RuvC is a bacterial nuclease that resolves Holliday junctions, and the target here was a RuvC sequence from Bacteroidia. The site comprised several helices and their adjoining loops, including a stretch near the C-terminus. All structures and outcomes described here were predicted by computation, and none was tested in the laboratory.

Target sequence: MTPTEKYRIMGIDPGTNYMGYGVLEIDGRSVRSVVLGDIDLHKLSDPYVKLRYIFERVGALIDQYAPREVALESPFFGENVQSMLKLGRAQGVAMAAALSRGLPVSEYAPMRIKQSITGRGSAAKEQVAAIVCRILSLEQPPKRLDATDGMAVALCHHFTISNPLNAAMGNERVKGLGGGKKAVSKGGSQSWEKFLREHPDREIK

Starting minibinder, 68 residues: QTDEELQDFLFRIFDAYEHQGNPEAGFKHAFAVLATERPELDPKDPADSRVLSRKVRRQALRYVAAYQ

Backbone model:
């Protein structure tokens, strides 16, 4: 058993106008927000200046907040090749800033991130932001949803490596888990059964 | 999106965090989802059964009681 080691995960939502980021701190069973924000690129007109600035800013954030791991949102392949190319370059330089510092990097598809937070891969960004803020006890969402998008990536990575939802999904990949069929995850069902005994109210139809 | 899908996800959250021995985090995540997806429900009303299975509603009510 590893002692209660504190560590941090940085999540990055690549963008060409605003690049969202969030840093989580995990301390045993506690999860808290260290910082979230965005890198403002929209006033930079030169695309190569944007790439340099991303590299420098992500590097500075890594140096300042000392994450152990970095997670990024994968670009979504859309209709516009030029937009996809710009986004891929932005992600690439953010990734390079982490890799140049010896940090492991993970990528997550947008739908995977939304699924891990909300249970729906098609959730609206406002819904993701609201849930992220509640999970992390942030009393107000940040001014830009890019910041909560970055934090959502960090949370998704945390759920993946700590295996709370993956353990349930790994043991319960069978459909119909909550609808009447279930594969109970290891170690979880006893506590839920105890809770139900202590709170007997609630008949659900 | 449907009530059943929402209940399935909330149940999976509770199970996952119990697996870690961290049910308080599970309650927090599950309540965050419920409060966002069904804001019309009163989390303090134990008789509100429009969306929730017995297990999910009991877990949500435990979270409300613990959220001070």
């Amino acid at each position: 058993m590893t002692p209660t080691e504190k560590y941090r995960i940085m999540g990055i939502d690549p963008g060409t106008n605003y690049m969202g980021y969030g840093v989580l701190e995990i301390d045993g069973r506690s999860v808290r927000s260290v910082v979230l924000g965005d890198i403002d690129l929209h006033k930079l007109s030169d695309p190569y200046v944007k790439l340099r600035y991303i590299f420098e800013r992500v590097g500075a954030l890594i140096d300042q907040y000392a994450p152990r791991e970095v997670a990024l949102e994968s670009p979504f392949f859309g209709e516009n090749v030029q937009s996809m190319l710009k986004l891929g370059r932005a992600q690439g330089v953010a990734m390079a800033a982490a890799l140049s510092r010896g940090l492991p990097v993970s990528e997550y598809a947008p739908m995977r991130i939304k699924q891990s937070i909300t249970g729906r891969g098609s959730a609206a960004k406002e819904q993701v932001a609201a849930i992220v803020c509640r999970i992390l006890s942030l009393e107000q969402p940040p001014k830009r949803l890019d910041a909560t998008d970055g934090m959502a990536v960090a949370l998704c990575h945390h759920f993946t490596i700590s295996n709370p939802l993956n353990a349930a999904m790994g043991n319960e990949r069978v459909k119909g888990l909550g609808g009447g069929k279930k594969a109970v995850s290891k170690g979880g069902s006893q506590s839920w059964e105890k809770f139900l005994r202590e709170h007997p109210d609630r008949e659900i139809k | 999106q449907t009530d059943e899908e929402l209940q399935d996800f909330l149940f999976r959250i509770f199970d996952a965090y119990e697996h870690q021995g961290n049910p308080e985090a599970g309650f927090k995540h599950a309540f965050a989802v419920l409060a966002t997806e069904r804001p019309e429900l009163d989390p303090k009303d134990p008789a509100d059964s429009r969306v929730l299975s017995r297990k999910v509603r009991r877990q949500a009510l435990r979270y409300v009681a613990a959220y001070q």

In the starting model, binder Phe9 lay across target residues Ile117 to Gly119, while binder Phe14 and Phe27 met target Trp192 and Phe195, respectively. Binder His29 hydrogen-bonded to the backbone of target Ile117, and binder Glu37 formed a salt bridge with target Arg120.

The first round, F14H, left computed binding about the same. The pose shifted, but histidine rested against target Trp192 as phenylalanine had, suggesting that either flat ring could serve at this position in helix 1.

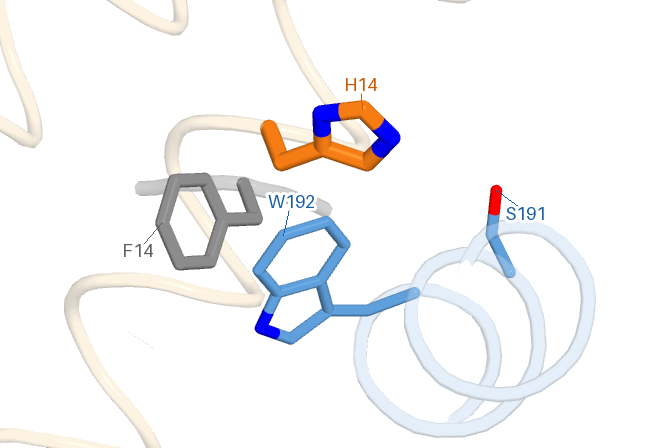
F14H beside target Ser191 and Trp192, with the old side chain gray, the new one orange and target residues blue. In every panel, a dashed line is a polar contact in that particular model; the text counts only contacts that most of the models share.

R62W, in helix 3, was neither favored nor disfavored by the calculation. Arginine had no stable partner, whereas tryptophan reached target Phe195 in an altered pose. The added aromatic contact brought no evident benefit.

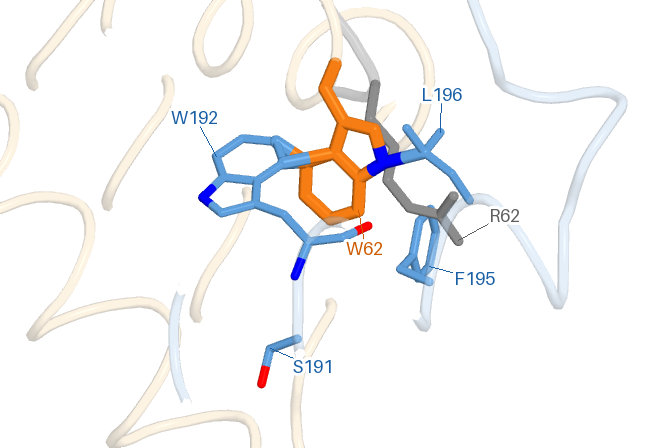
R62W near target Trp192, Phe195 and Leu196, with the old binder laid onto the new pose.

E37S and L52M together were predicted to make little difference. Serine gave up the salt bridge from helix 2 to target Arg120, position 52 made no lasting contact before or after, and the binder moved. That ion pair therefore seemed dispensable in this setting.

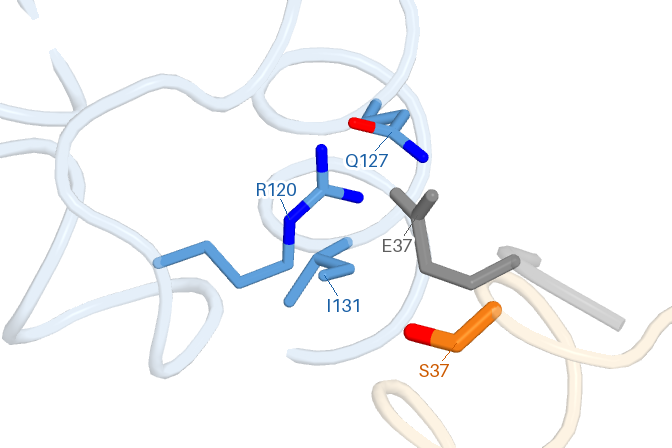
E37S with target Arg120, Gln127 and Ile131.

With D8L, computed binding again held level. The aspartate in helix 1 had only grazed target Leu177, and leucine found no consistent partner as the pose changed. The starting design remained the current lead.

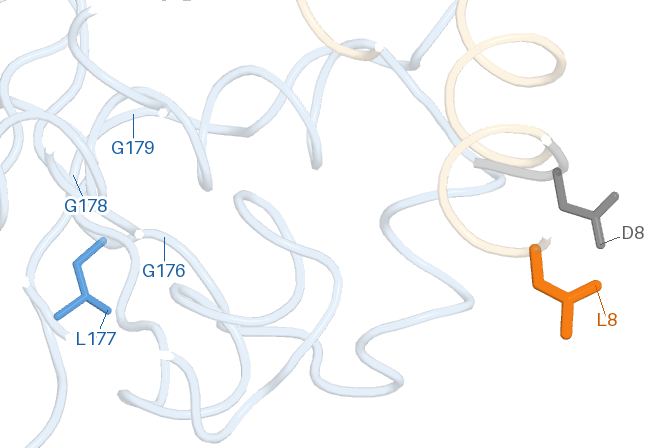
D8L beside target residues Gly176 to Gly179.

Q1M was predicted to boost binding greatly. At the binder's N-terminus, glutamine had touched and hydrogen-bonded to target Arg120; methionine lay against both Gly119 and Arg120. A flexible nonpolar chain may suit the exposed glycine backbone and the hydrocarbon stem of arginine. The binder also resettled: among other changes, its Glu18 gained contacts with target Ser189 and the Gln190 backbone, while its Gln20 lost a hydrogen bond to the backbone of target Ser162. The benefit may thus have extended beyond local packing. This variant became the current lead.

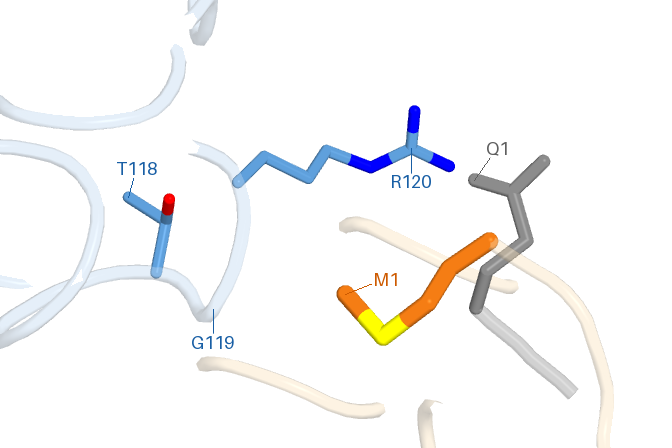
Q1M with target Thr118, Gly119 and Arg120.

Computed binding went down sharply with F9Y and R57I, and the pair was dropped. In the current lead, binder Phe9 covered target Ser116 to Gly119, and binder Arg57 lay against target Leu196 and Pro200 while hydrogen-bonding to the backbones of Leu196 and His199. The variant could not be placed reliably. Isoleucine cannot supply those side-chain hydrogen bonds, and a tyrosine hydroxyl may be costly to bury, so either substitution could have been responsible.

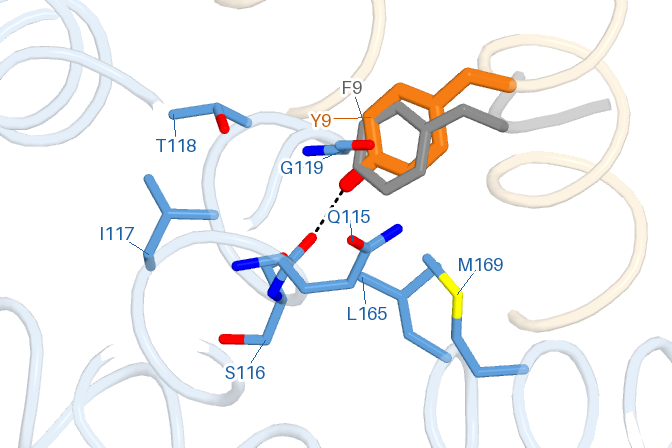
F9Y with target Ser116 to Gly119, Leu165 and Met169.

The round combining V51L and V64D, both in helix 3, left predicted binding essentially unchanged. Position 51 stayed out of steady contact. Valine at 64 had touched target Trp192 and Glu193; in a shifted pose, aspartate hydrogen-bonded to both backbones but brought its negative charge near Glu193. Repulsion may have offset the new bonds, and neither substitution was kept.

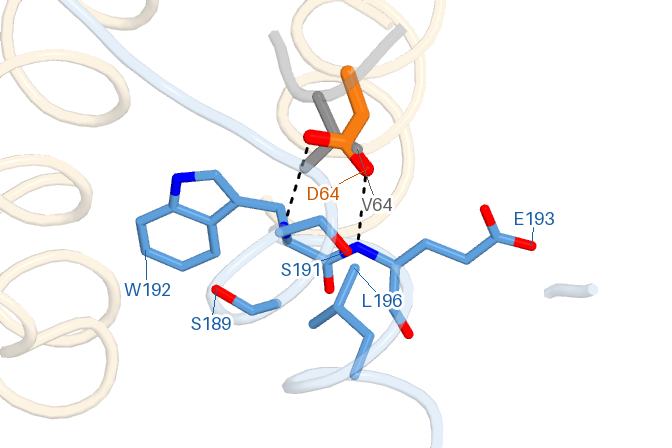
V64D near target Ser191, Trp192 and Glu193.

The calculation was indifferent to H19F, in helix 1. Histidine had touched target Asn163, and phenylalanine extended the contact to Ser162 and Ser185. These polar neighbors perhaps offered little reward for a nonpolar ring, and the current lead stood.

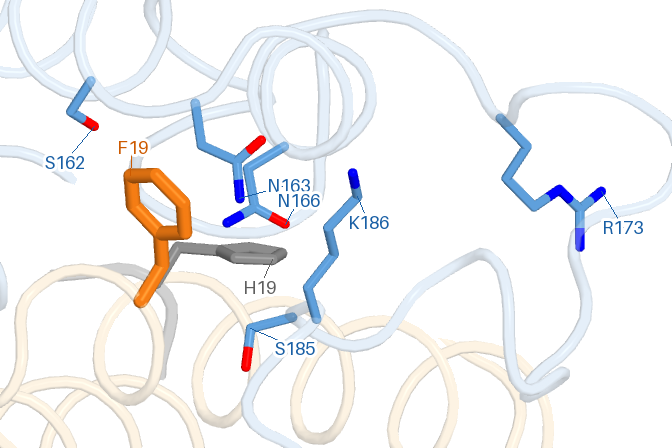
H19F among target Ser162, Asn163 and Ser185.

The Y63D variant was predicted to bind far worse and was set aside. Tyrosine in helix 3 had rested against target Ser189 and Trp192, whereas the aspartate variant had no dependable binding arrangement. A short, charged side chain probably could not replace the broad ring surface beside tryptophan.

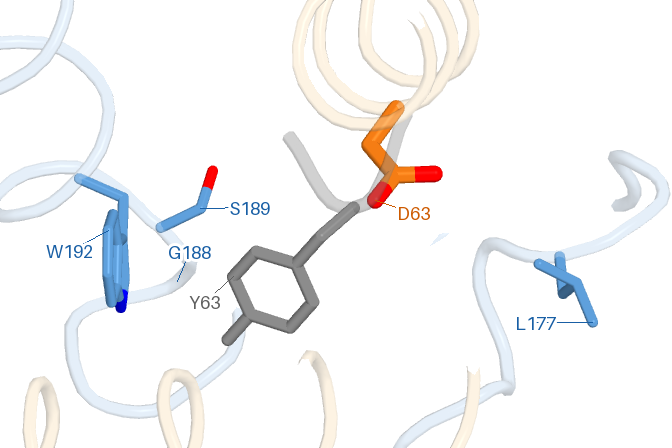
Y63D near target Ser189 and Trp192, with the variant laid onto the earlier design's pose.

H19L had no appreciable effect on computed binding and was not retained. Leucine preserved the contact with target Asn163, and binder Asp15 picked up target Val174. With histidine, phenylalanine and leucine faring alike, position 19 appeared tolerant.

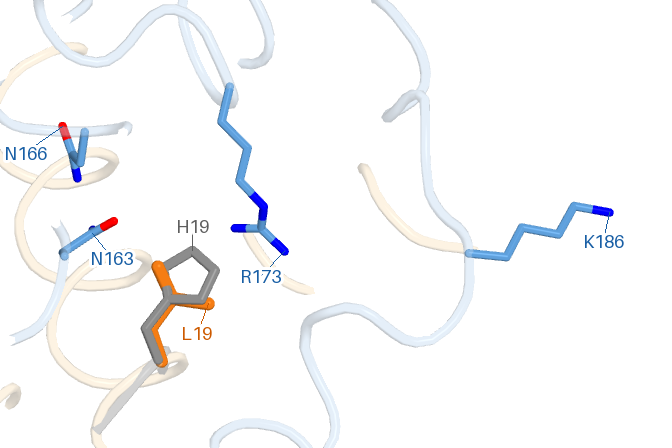
H19L with target Asn163, Asn166, Arg173 and Lys186.

T36V with Y63W was favored by the calculation, and both entered the current lead. Valine, similar in shape to threonine but lacking its hydroxyl, kept helix 2 against target Ile131 and added Gln127. Tryptophan presented a larger ring to tyrosine's former partners, target Ser189 and Trp192, although binder Val64 lost touch with Trp192 and binder Tyr17 with target Phe159. Better nonpolar packing at either substituted position was plausible, but their contributions were not separated.

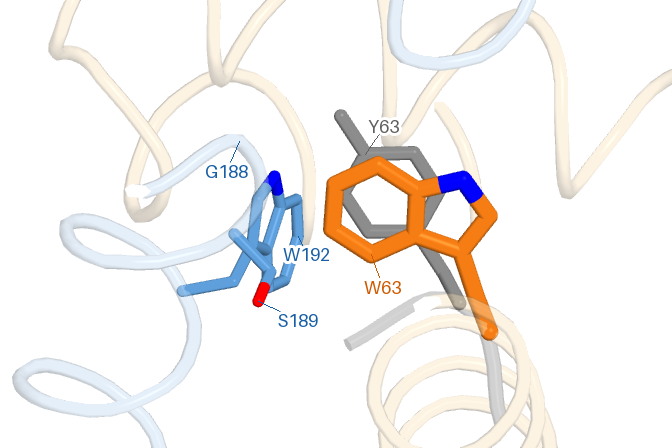
Y63W beside target Gly188, Ser189 and Trp192.

Computed binding went up with Q20M, which was carried forward. Glutamine at the end of helix 1 had hydrogen-bonded to target Ser162. Methionine instead nestled against target His158, Phe159 and Ser162, suggesting that this partly aromatic patch rewarded a pliable, sulfur-containing chain more than a polar link.

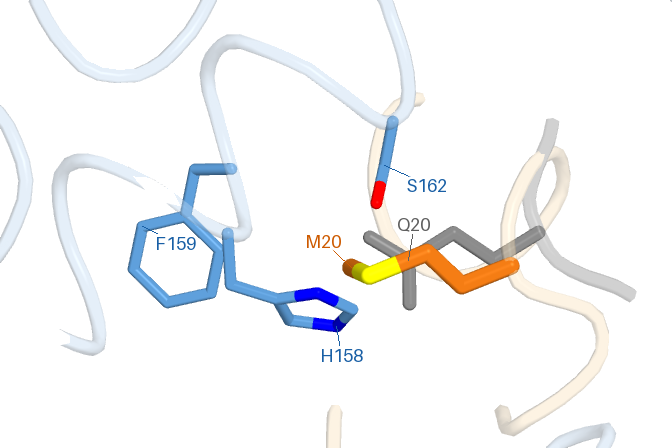
Q20M with target His158, Phe159 and Ser162.

A32F and R57L were predicted to diminish binding severely, and neither was adopted. No trustworthy pose emerged. Binder Ala32 had sat against target Ile131 and Arg134, where phenylalanine might not fit. Leucine at 57 could reproduce neither arginine's hydrogen bonds to the target backbone nor its salt bridge with target Asp201. Both rounds that replaced Arg57 fared badly, pointing to its importance, though each included a second substitution.

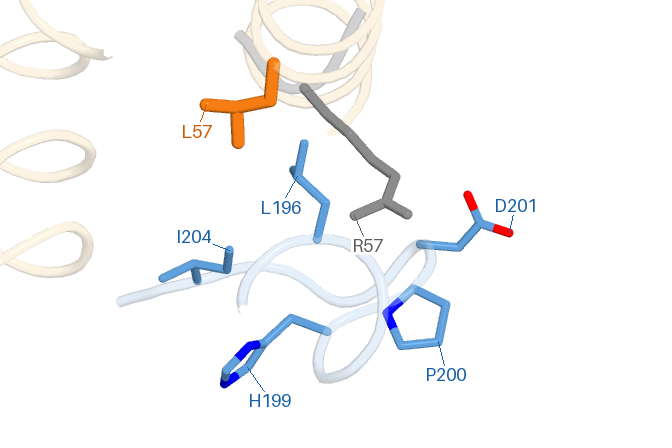
R57L near target Leu196, His199, Pro200 and Asp201, with the variant laid onto the earlier design's pose.

The variant carrying K44D and Y67N was predicted to bind better and became the current lead. Lysine in the loop after helix 2 had no regular partner; aspartate formed a salt bridge with target Arg134, which binder Pro43 now touched too. Near the binder's C-terminus, asparagine surrendered tyrosine's contacts with target Val184 and Ser185 and merely brushed Gly188 and Ser189. Binder Arg57 also lost its salt bridge to target Asp201. Charge pairing at position 44 offered the readiest explanation, but a contribution from Y67N could not be excluded.

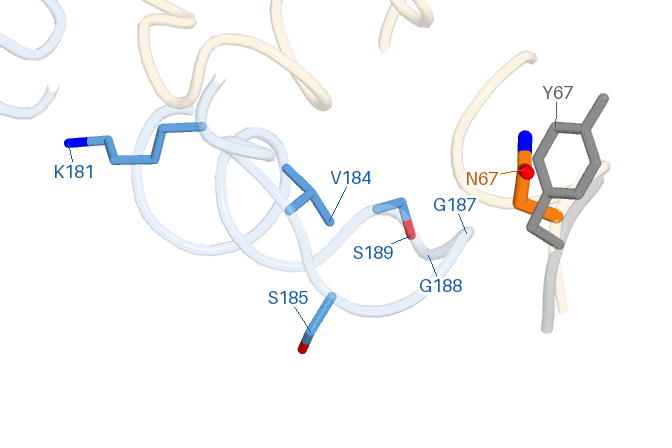
Y67N with target Val184, Ser185, Gly188 and Ser189.

K28L and A32S, both in helix 2, left computed binding roughly where it was and were not kept. Leucine exchanged lysine's hydrogen bond to target Ser137 for packing against Arg134, Ile135 and Ile204. Serine maintained alanine's contacts with target Ile131 and Arg134. Elsewhere, binder Glu24 gained a salt bridge with target Arg202, and binder Asn22 lost its packing against target Arg29. Gains and losses may have balanced.

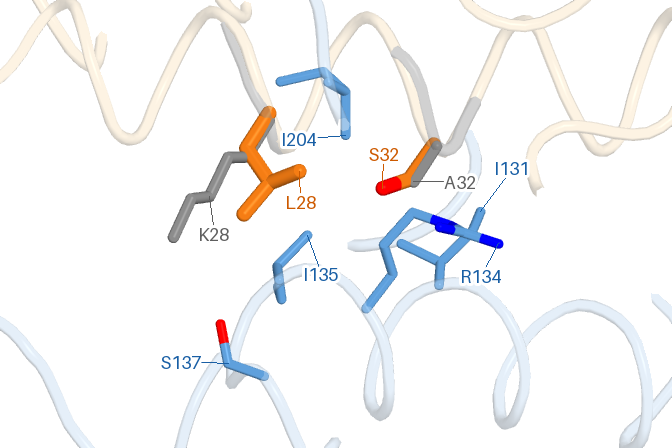
K28L and A32S among target Ile131, Arg134, Ile135, Ser137 and Ile204.

The best design in the series carried Q1M, Q20M, T36V, K44D, Y63W and Y67N. Its interface was modelled with confidence, and it was predicted to bind far better than the start.

Final sequence: MTDEELQDFLFRIFDAYEHMGNPEAGFKHAFAVLAVERPELDPDDPADSRVLSRKVRRQALRWVAANQ

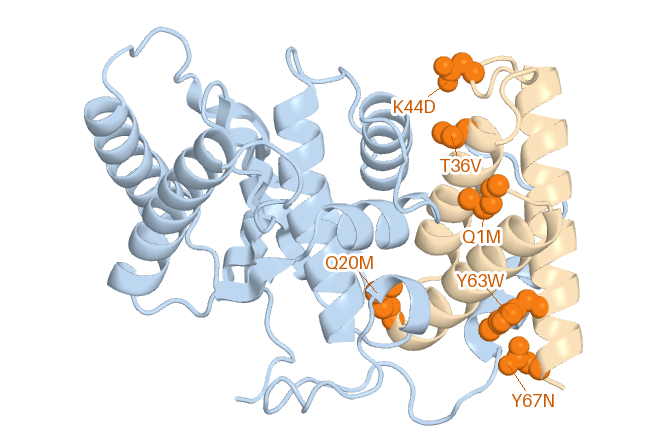
The final complex, with the target pale blue, the binder pale orange and side chains differing from the start as orange spheres.

Taken together, the predictions favored nonpolar side chains at particular binder positions: methionine at 1 against target Gly119 and Arg120, and methionine at 20 beside target His158, each supported by a single substitution. Paired substitutions supported valine at 36 against target Ile131, a large aromatic at 63 beside target Trp192, and an acid at 44 facing target Arg134. Binder Phe9, Phe14 and Phe27 supplied further ring contacts, while binder Glu18, His29 and Arg57 hydrogen-bonded to the target backbone.

The predictions argued against aspartate at binder position 63 and, less certainly, against an aliphatic replacement for Arg57, a hydroxyl on Phe9 or bulk at 32. Extra contacts at 19, 28 or 62 brought no clear return. The favored binder combined aromatic cover around target Trp192 and well-placed nonpolar chains with preserved hydrogen bonds to the target backbone.